# Review of nanobody substitutions against a ubiquitin Mut7-C domain-containing protein

Target, a ubiquitin Mut7-C domain-containing protein from a Deltaproteobacteria bacterium: MGENKAPLRLILGGKLTTYHPDAKRGAVEVDLETPTRVDSLLKGLGIPVKEARVLMLNHKKAFLNSIVRPGDRLGIFPPELAFNLYVALELAHNDEECAGES

Starting nanobody: QVQLVESGGGSVQAGGSLRLSCAASGTTLSNYTIGWFRQAPGKEREGVAALNGDILLAYYADSVKGRFTVSLDNAKNTVYLQMNSLKPEDTALYYCAAQSGDGRLTIQPGYYAYWGQGTQVTVSA

Co-folded model of the target and the binder:
Amino acid sequence: MGENKAPLRLILGGKLTTYHPDAKRGAVEVDLETPTRVDSLLKGLGIPVKEARVLMLNHKKAFLNSIVRPGDRLGIFPPELAFNLYVALELAHNDEECAGES
Amino acid sequence: QVQLVESGGGSVQAGGSLRLSCAASGTTLSNYTIGWFRQAPGKEREGVAALNGDILLAYYADSVKGRFTVSLDNAKNTVYLQMNSLKPEDTALYYCAAQSGDGRLTIQPGYYAYWGQGTQVTVSA
């Protein structure tokens, strides 16, 4: 059984695409060695926490203390996109009957 | 003063492996973003891999994904580039580079302030 080579897939919205040259072309694939908190990941990408207004981990709302693992899909979106993403998040939660923790 | 010294280059037949080392002095690499770059004769320098030294987040150029792996040994303050399944087109002078501050995980050479002198890798058909 080979090593798990599933990268972390990052989707950077809006102006956050300036933090990685490949972000405008779609998801950016990065290798994450160990499970990592979102806030640590943002620091490793050079993204200020205040610009990461909405976090989506595997199609569910996530938080700065959420754990990201190899193979995950993480969307990071700035304040100017928050309204549209908030609506999409509400639709996803209704389907799952699971609310994000507050 | 940050200084970077590459080593481990050499000649190998296609399909072979090499491990490059980049030893740093004057700083702790876990506070840096480290990049590996290469330049073949007559070509522009291109990015190969990048690593955030704190959380070990890595990004690879498409041409080396699955074949090359970057890693950090904090105790030795040394970054490694493990190169497997080498191809003749991997022949180049390989450089390590480092940048401090609010890191960006990038293989763009203009982002990096500190550079080593390079180590030669030659892959024979």

The target site comprised a strand (V28 to D31), helical residues including T18, Y19, S40, L41 and L45, and loop residues including H20 to D22, L32 and E33. The starting binder approached it mainly through CDR2 (I55 to Y59) and CDR3 (R104, L105 and Q108). Numbering is sequential along each chain and follows no antibody scheme.

All structures and binding changes came from a model's prediction of each interface, and none was measured. Each mutant was made from, and compared with, the best design so far.

Mutant 1. L56R with L57Y was predicted to produce much looser binding. In CDR2, L56 had rested against target E33, while L57 sat among the hydrophobic target residues V30, L32, L41 and L45. The mutant had no reliable pose. Tyrosine may have crowded that cluster, but the paired substitutions could not be judged separately.

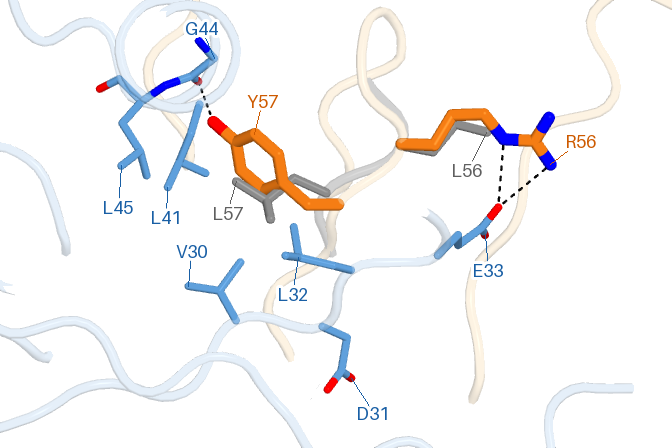
L57Y and L56R near target V30, L32, E33, L41 and L45, with old side chains gray, new ones orange and target residues blue. These views use one predicted model apiece and draw its polar contacts as dashes; the discussion ignores those that don't recur across predictions.

Mutant 2. L57F yielded a binder expected to grip the target far less firmly. Leucine's fit against target V30, L32, L41 and L45 gave way to an uncertain placement. Phenylalanine is also hydrophobic, so its larger, rigid ring was the likely problem.

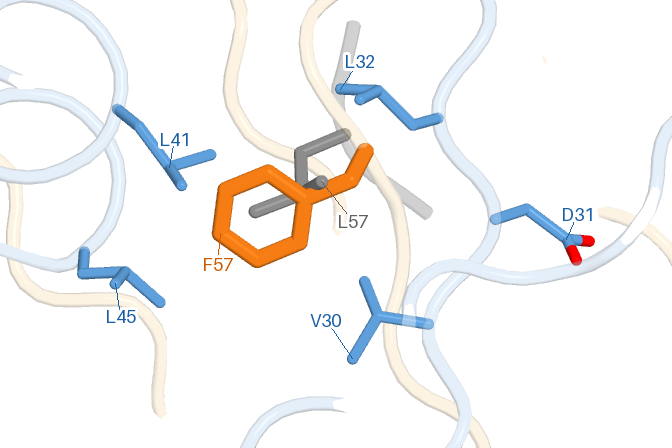
L57F with target V30, D31, L32, L41 and L45.

Mutant 3. For A58R, the prediction in a word was better. This CDR2 position kept its backbone hydrogen bond to the backbone of target D31, and arginine added a salt bridge to target E33. Binder Q108 also gained a hydrogen bond to target D22. A polar side chain may have suited this acidic edge better than a methyl group. A58R was carried forward.

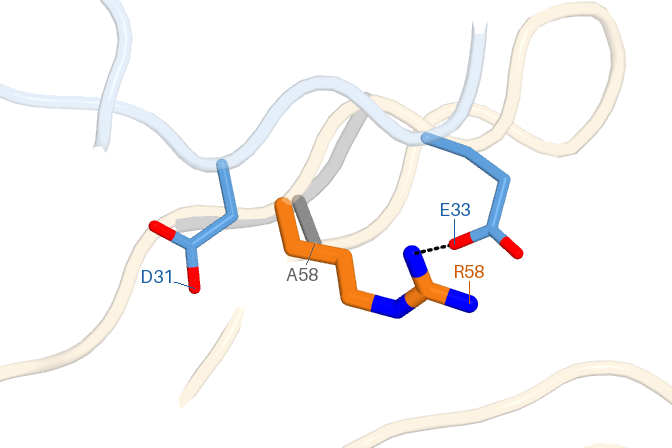
A58R with target D31 and E33.

Mutant 4. For L105V, computed binding was much lower. Both residues at this CDR3 position hydrogen-bonded to target H20 through the backbone, so the contacts did not explain the drop. Valine's short shape, branched next to the backbone, may have fitted the loop poorly.

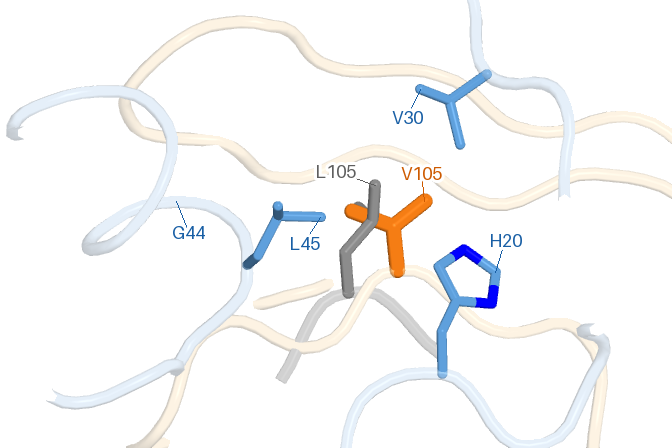
L105V with target H20, V30, G44 and L45.

Mutant 5. Applied together, R58H and I107Y strongly disfavored predicted binding. R58 had bonded to target D31 and E33, whereas I107 in CDR3 only grazed target D22. The model could not place the mutant with confidence, and neither new ring could be singled out as the cause.

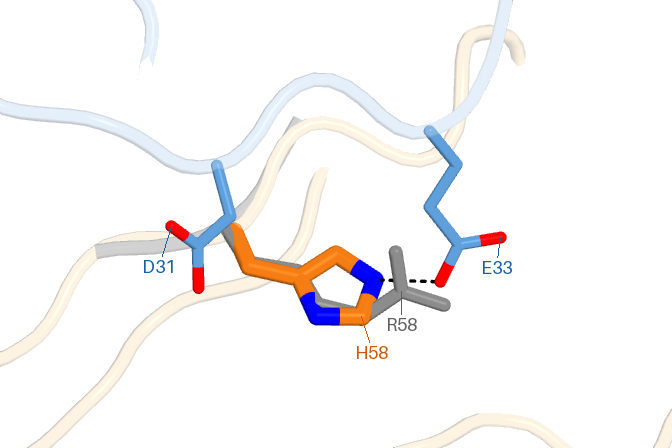
R58H with target D31 and E33.

Mutant 6. L56Y produced roughly equivalent modelled binding. Tyrosine lay against target E33 as leucine had, and binder L105 picked up a contact with target V30. Position 56 apparently had room for a ring but gained little from it, so leucine stayed.

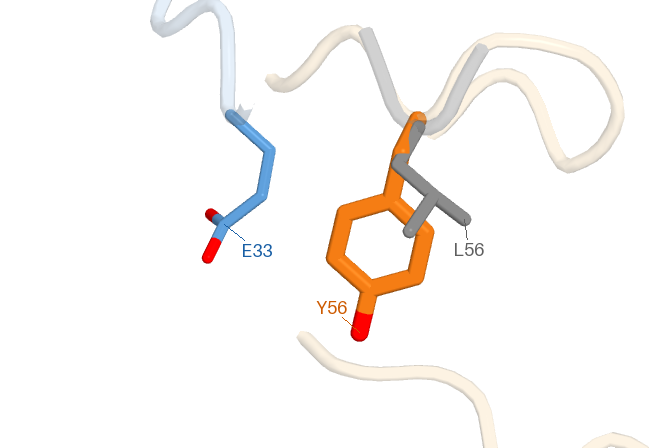
L56Y with target E33.

Mutant 7. L57E with R58Y yielded a binder predicted to hold the target far less firmly. No dependable pose emerged. The pair gave up arginine's salt bridge to target E33 and put a carboxylate where leucine had met target V30, L32, L41 and L45. Burying that charge was the likelier cost, although it was not isolated.

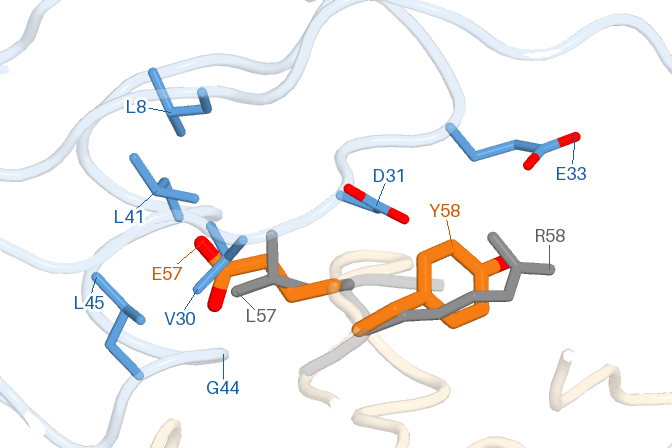
L57E and R58Y laid onto the earlier design's pose, near target V30, D31, E33, L41 and L45.

Mutant 8. The computed verdict on L105F with Q108R was better. F105 kept the backbone hydrogen bond to target H20, packed against target V30 and L45, and formed a backbone-to-backbone hydrogen bond with L45. R108 still leaned on target P21, but hydrogen-bonded to its backbone where glutamine had bonded to target D22. The ring plausibly covered more hydrophobic surface, though the credit belonged to the pair. Both substitutions joined A58R in the best design so far.

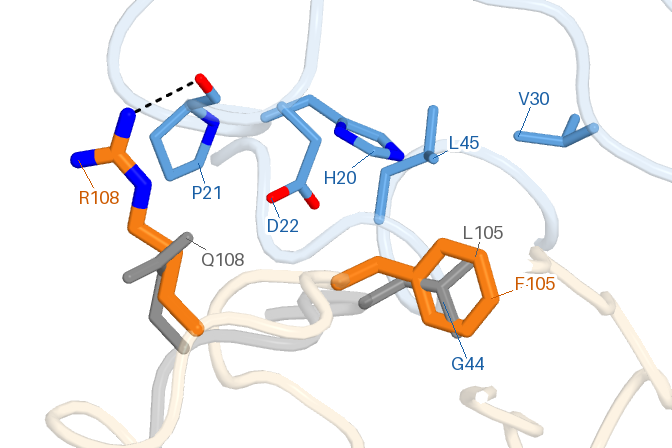
L105F and Q108R with target H20, P21, D22, V30, G44 and L45.

Mutant 9. For L56Y with Y59W, predicted binding was much lower. Y56 still touched target E33. In CDR2, Y59 had lain across target H20, D22, V28 and V30, but tryptophan reached only D22 and V30. New contacts elsewhere, including salt bridges from binder D54 to target K43 and binder K65 to target E29, did not compensate. Since L56Y had been neutral earlier, the bulkier ring at 59 was the probable cause.

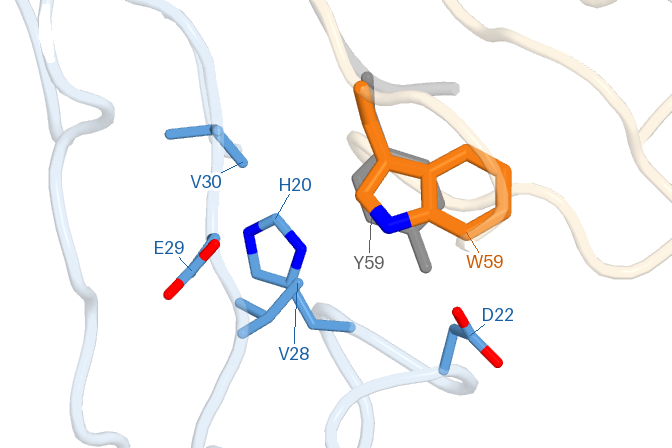
Y59W with target H20, D22, V28, E29 and V30.

Mutant 10. Applied to the best design so far, L57R strongly disfavored modelled binding. The mutant found no convincing pose. A long, charged side chain presumably could not replace leucine among target V30, L32, L41 and L45.

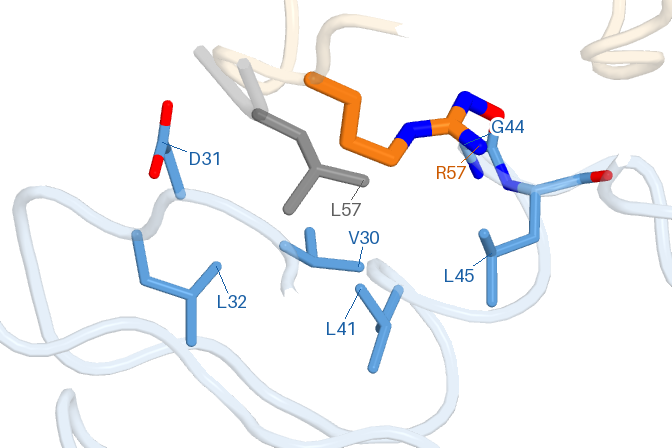
L57R with target V30, D31, L32, L41, G44 and L45.

Mutant 11. Y59A with F105V was expected to produce much looser binding. Y59 had covered target H20, D22, V28 and V30, and F105 had packed on target V30 and L45. With both rings removed, the pose became unreliable, probably because too little binder surface remained around target V30.

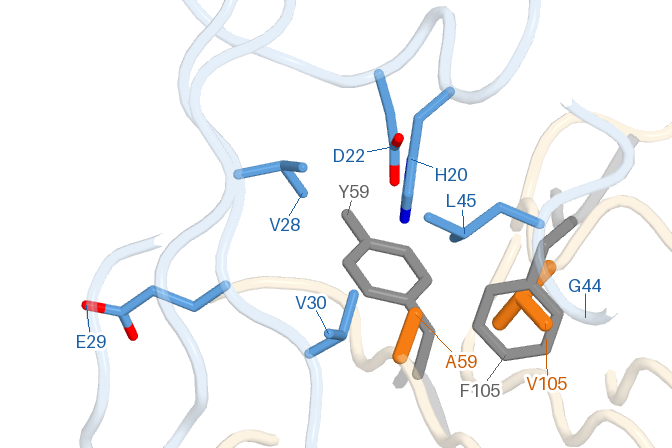
F105V and Y59A near target H20, D22, V28, V30 and L45.

Mutant 12. I107Q yielded a binder with a far weaker predicted grip. In the best design so far, the backbone of I107 hydrogen-bonded to target D22, whereas glutamine only brushed that residue. Because the lost bond came from the backbone, isoleucine may have mattered by holding CDR3 in shape.

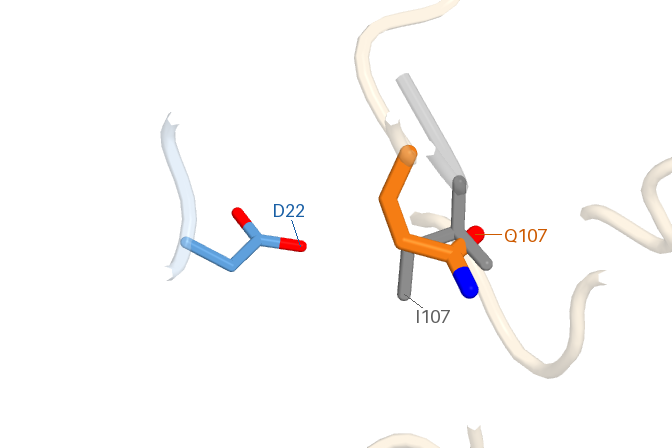
I107Q with target D22.

Mutant 13. D102L with R108D was, in the model's verdict, far worse. In CDR3, D102 had hardly reached target K43 and G46, and leucine now packed on K43. D108, however, lost arginine's hold on target P21 and made no stable contact. Binder D62 also traded its salt bridge from target K24 to R25 and came close to the like-charged target D22. An acid at 108 may have been unwelcome near D22, but D102L could also have contributed.

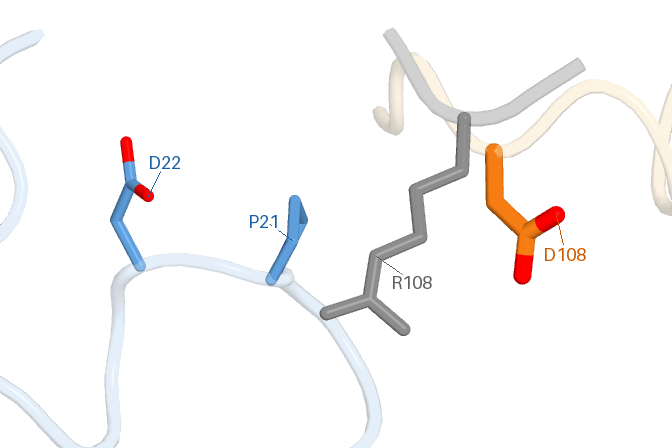
R108D with target P21 and D22.

Mutant 14. For R58T, computed binding was about steady. Threonine kept the backbone hydrogen bond to target D31 without the salt bridge to target E33. That bridge therefore seemed dispensable in this design, and it was doubtful that it alone explained the gain from A58R. Arginine was retained.

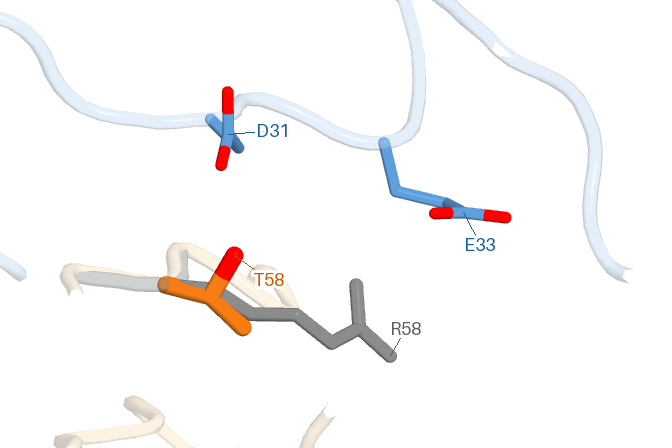
R58T with target D31 and E33.

Mutant 15. Together, R58Y and F105N disfavored predicted binding. Y58 kept the backbone bond to target D31, packed against it and hydrogen-bonded to target E33, while binder L56 gained a backbone bond to E33. N105 retained the bond to target H20 but lost every contact with target V30 and L45. That loss of hydrophobic cover was the more plausible cause, though the pair was not separated.

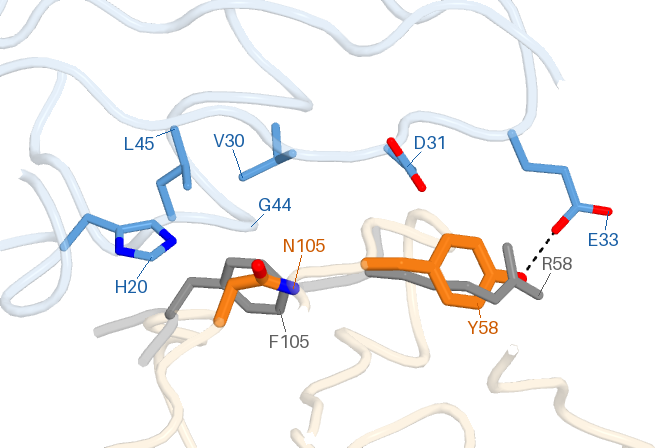
F105N and R58Y near target H20, V30, D31, E33 and L45.

Mutant 16. I55F produced looser modelled binding. In CDR2, isoleucine had packed on target T36, S40 and L41, while phenylalanine lay further along the target helix, on S40, K43 and G44. Binder L57 also lost target V30 and gained G44, suggesting that the ring pushed CDR2 out of position.

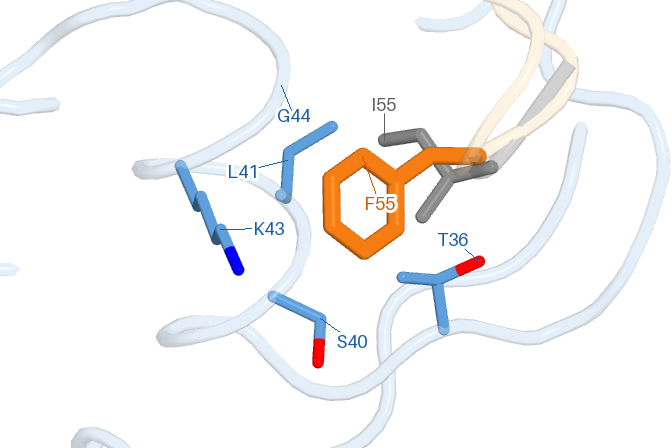
I55F with target T36, S40, L41, K43 and G44.

Mutant 17. Y59D yielded a binder predicted to grip far less firmly. Aspartate still touched target V30, but lost tyrosine's packing on target H20 and V28 and brought a negative charge close to target D22. Lost coverage and repulsion probably both contributed.

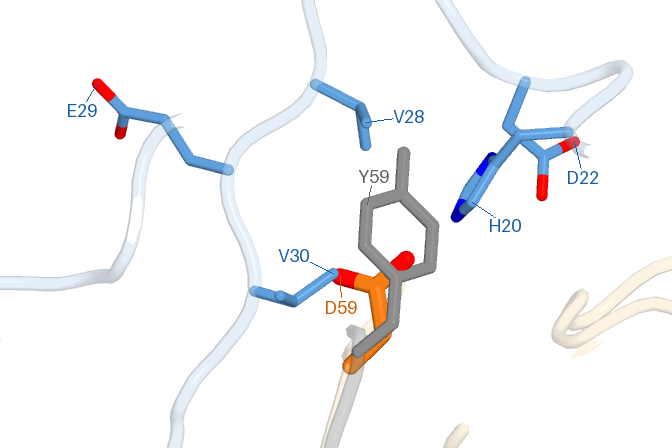
Y59D with target H20, D22, V28, E29 and V30.

Mutant 18. In a word, L57V with Y59F was predicted to be neutral. F59 reproduced tyrosine's packing on target H20, D22, V28 and V30, so the hydroxyl appeared unnecessary. V57 kept only target V30 from leucine's cluster, and binder I55 gained target G44. In this pairing, a smaller aliphatic residue at 57 was tolerated. Neither substitution was carried forward.

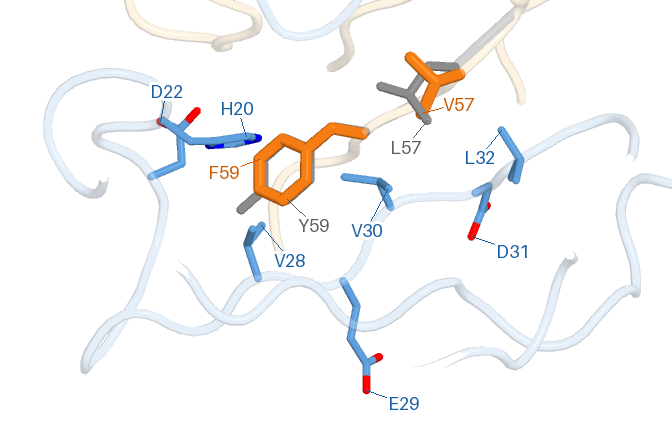
Y59F and L57V near target H20, D22, V28, V30 and L32.

Mutant 19. For R58N, expected binding was essentially steady. Like threonine, asparagine preserved the backbone bond to target D31 and gave up the salt bridge to target E33, again suggesting that a neutral polar residue sufficed. Arginine stayed.

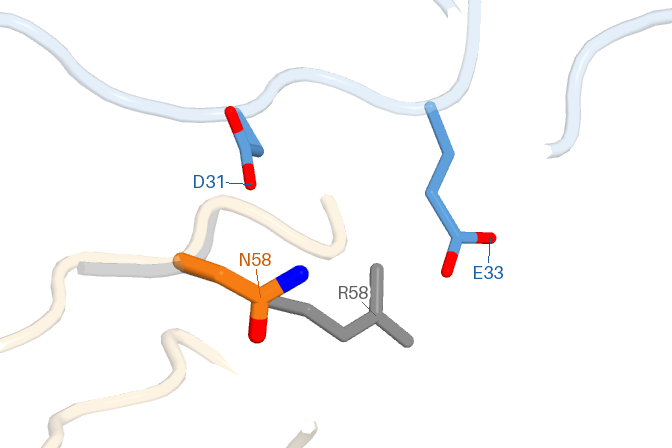
R58N with target D31 and E33.

The best design overall was mutant 8, carrying A58R, L105F and Q108R. It had a confidently modelled interface and was predicted to bind far better than the starting nanobody.

Final sequence: QVQLVESGGGSVQAGGSLRLSCAASGTTLSNYTIGWFRQAPGKEREGVAALNGDILLRYYADSVKGRFTVSLDNAKNTVYLQMNSLKPEDTALYYCAAQSGDGRFTIRPGYYAYWGQGTQVTVSA

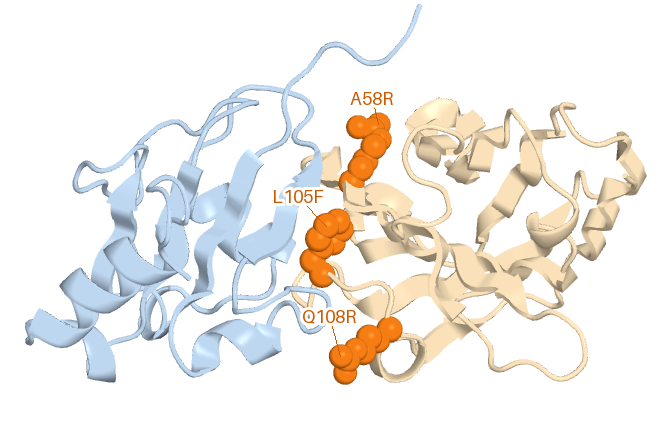
The whole final complex, with the target pale blue, the binder pale orange and side chains that differ from the start as orange spheres.

Against this target, the predictions favored hydrophobic side chains of the right size around target V30, L41 and L45. Binder position 57 wanted leucine, or valine when paired with Y59F, and every mutant with a ring or charge there fared far worse. Position 59 wanted tyrosine or phenylalanine across target H20, V28 and V30, rather than tryptophan, alanine or aspartate. Position 55 preferred isoleucine to phenylalanine. At 105, phenylalanine did best, alongside R108, while mutants with valine or asparagine fell back.

Around that core, the predictions favored backbone pairing between binder 58 and target D31, with arginine, threonine and asparagine about equally suitable, and position 56 accepted leucine or tyrosine. They also favored keeping I107 beside target D22 and R108 against target P21. The main things to avoid were bulk or charge at 57, a small residue at 59 or 105, and added acids near target D22.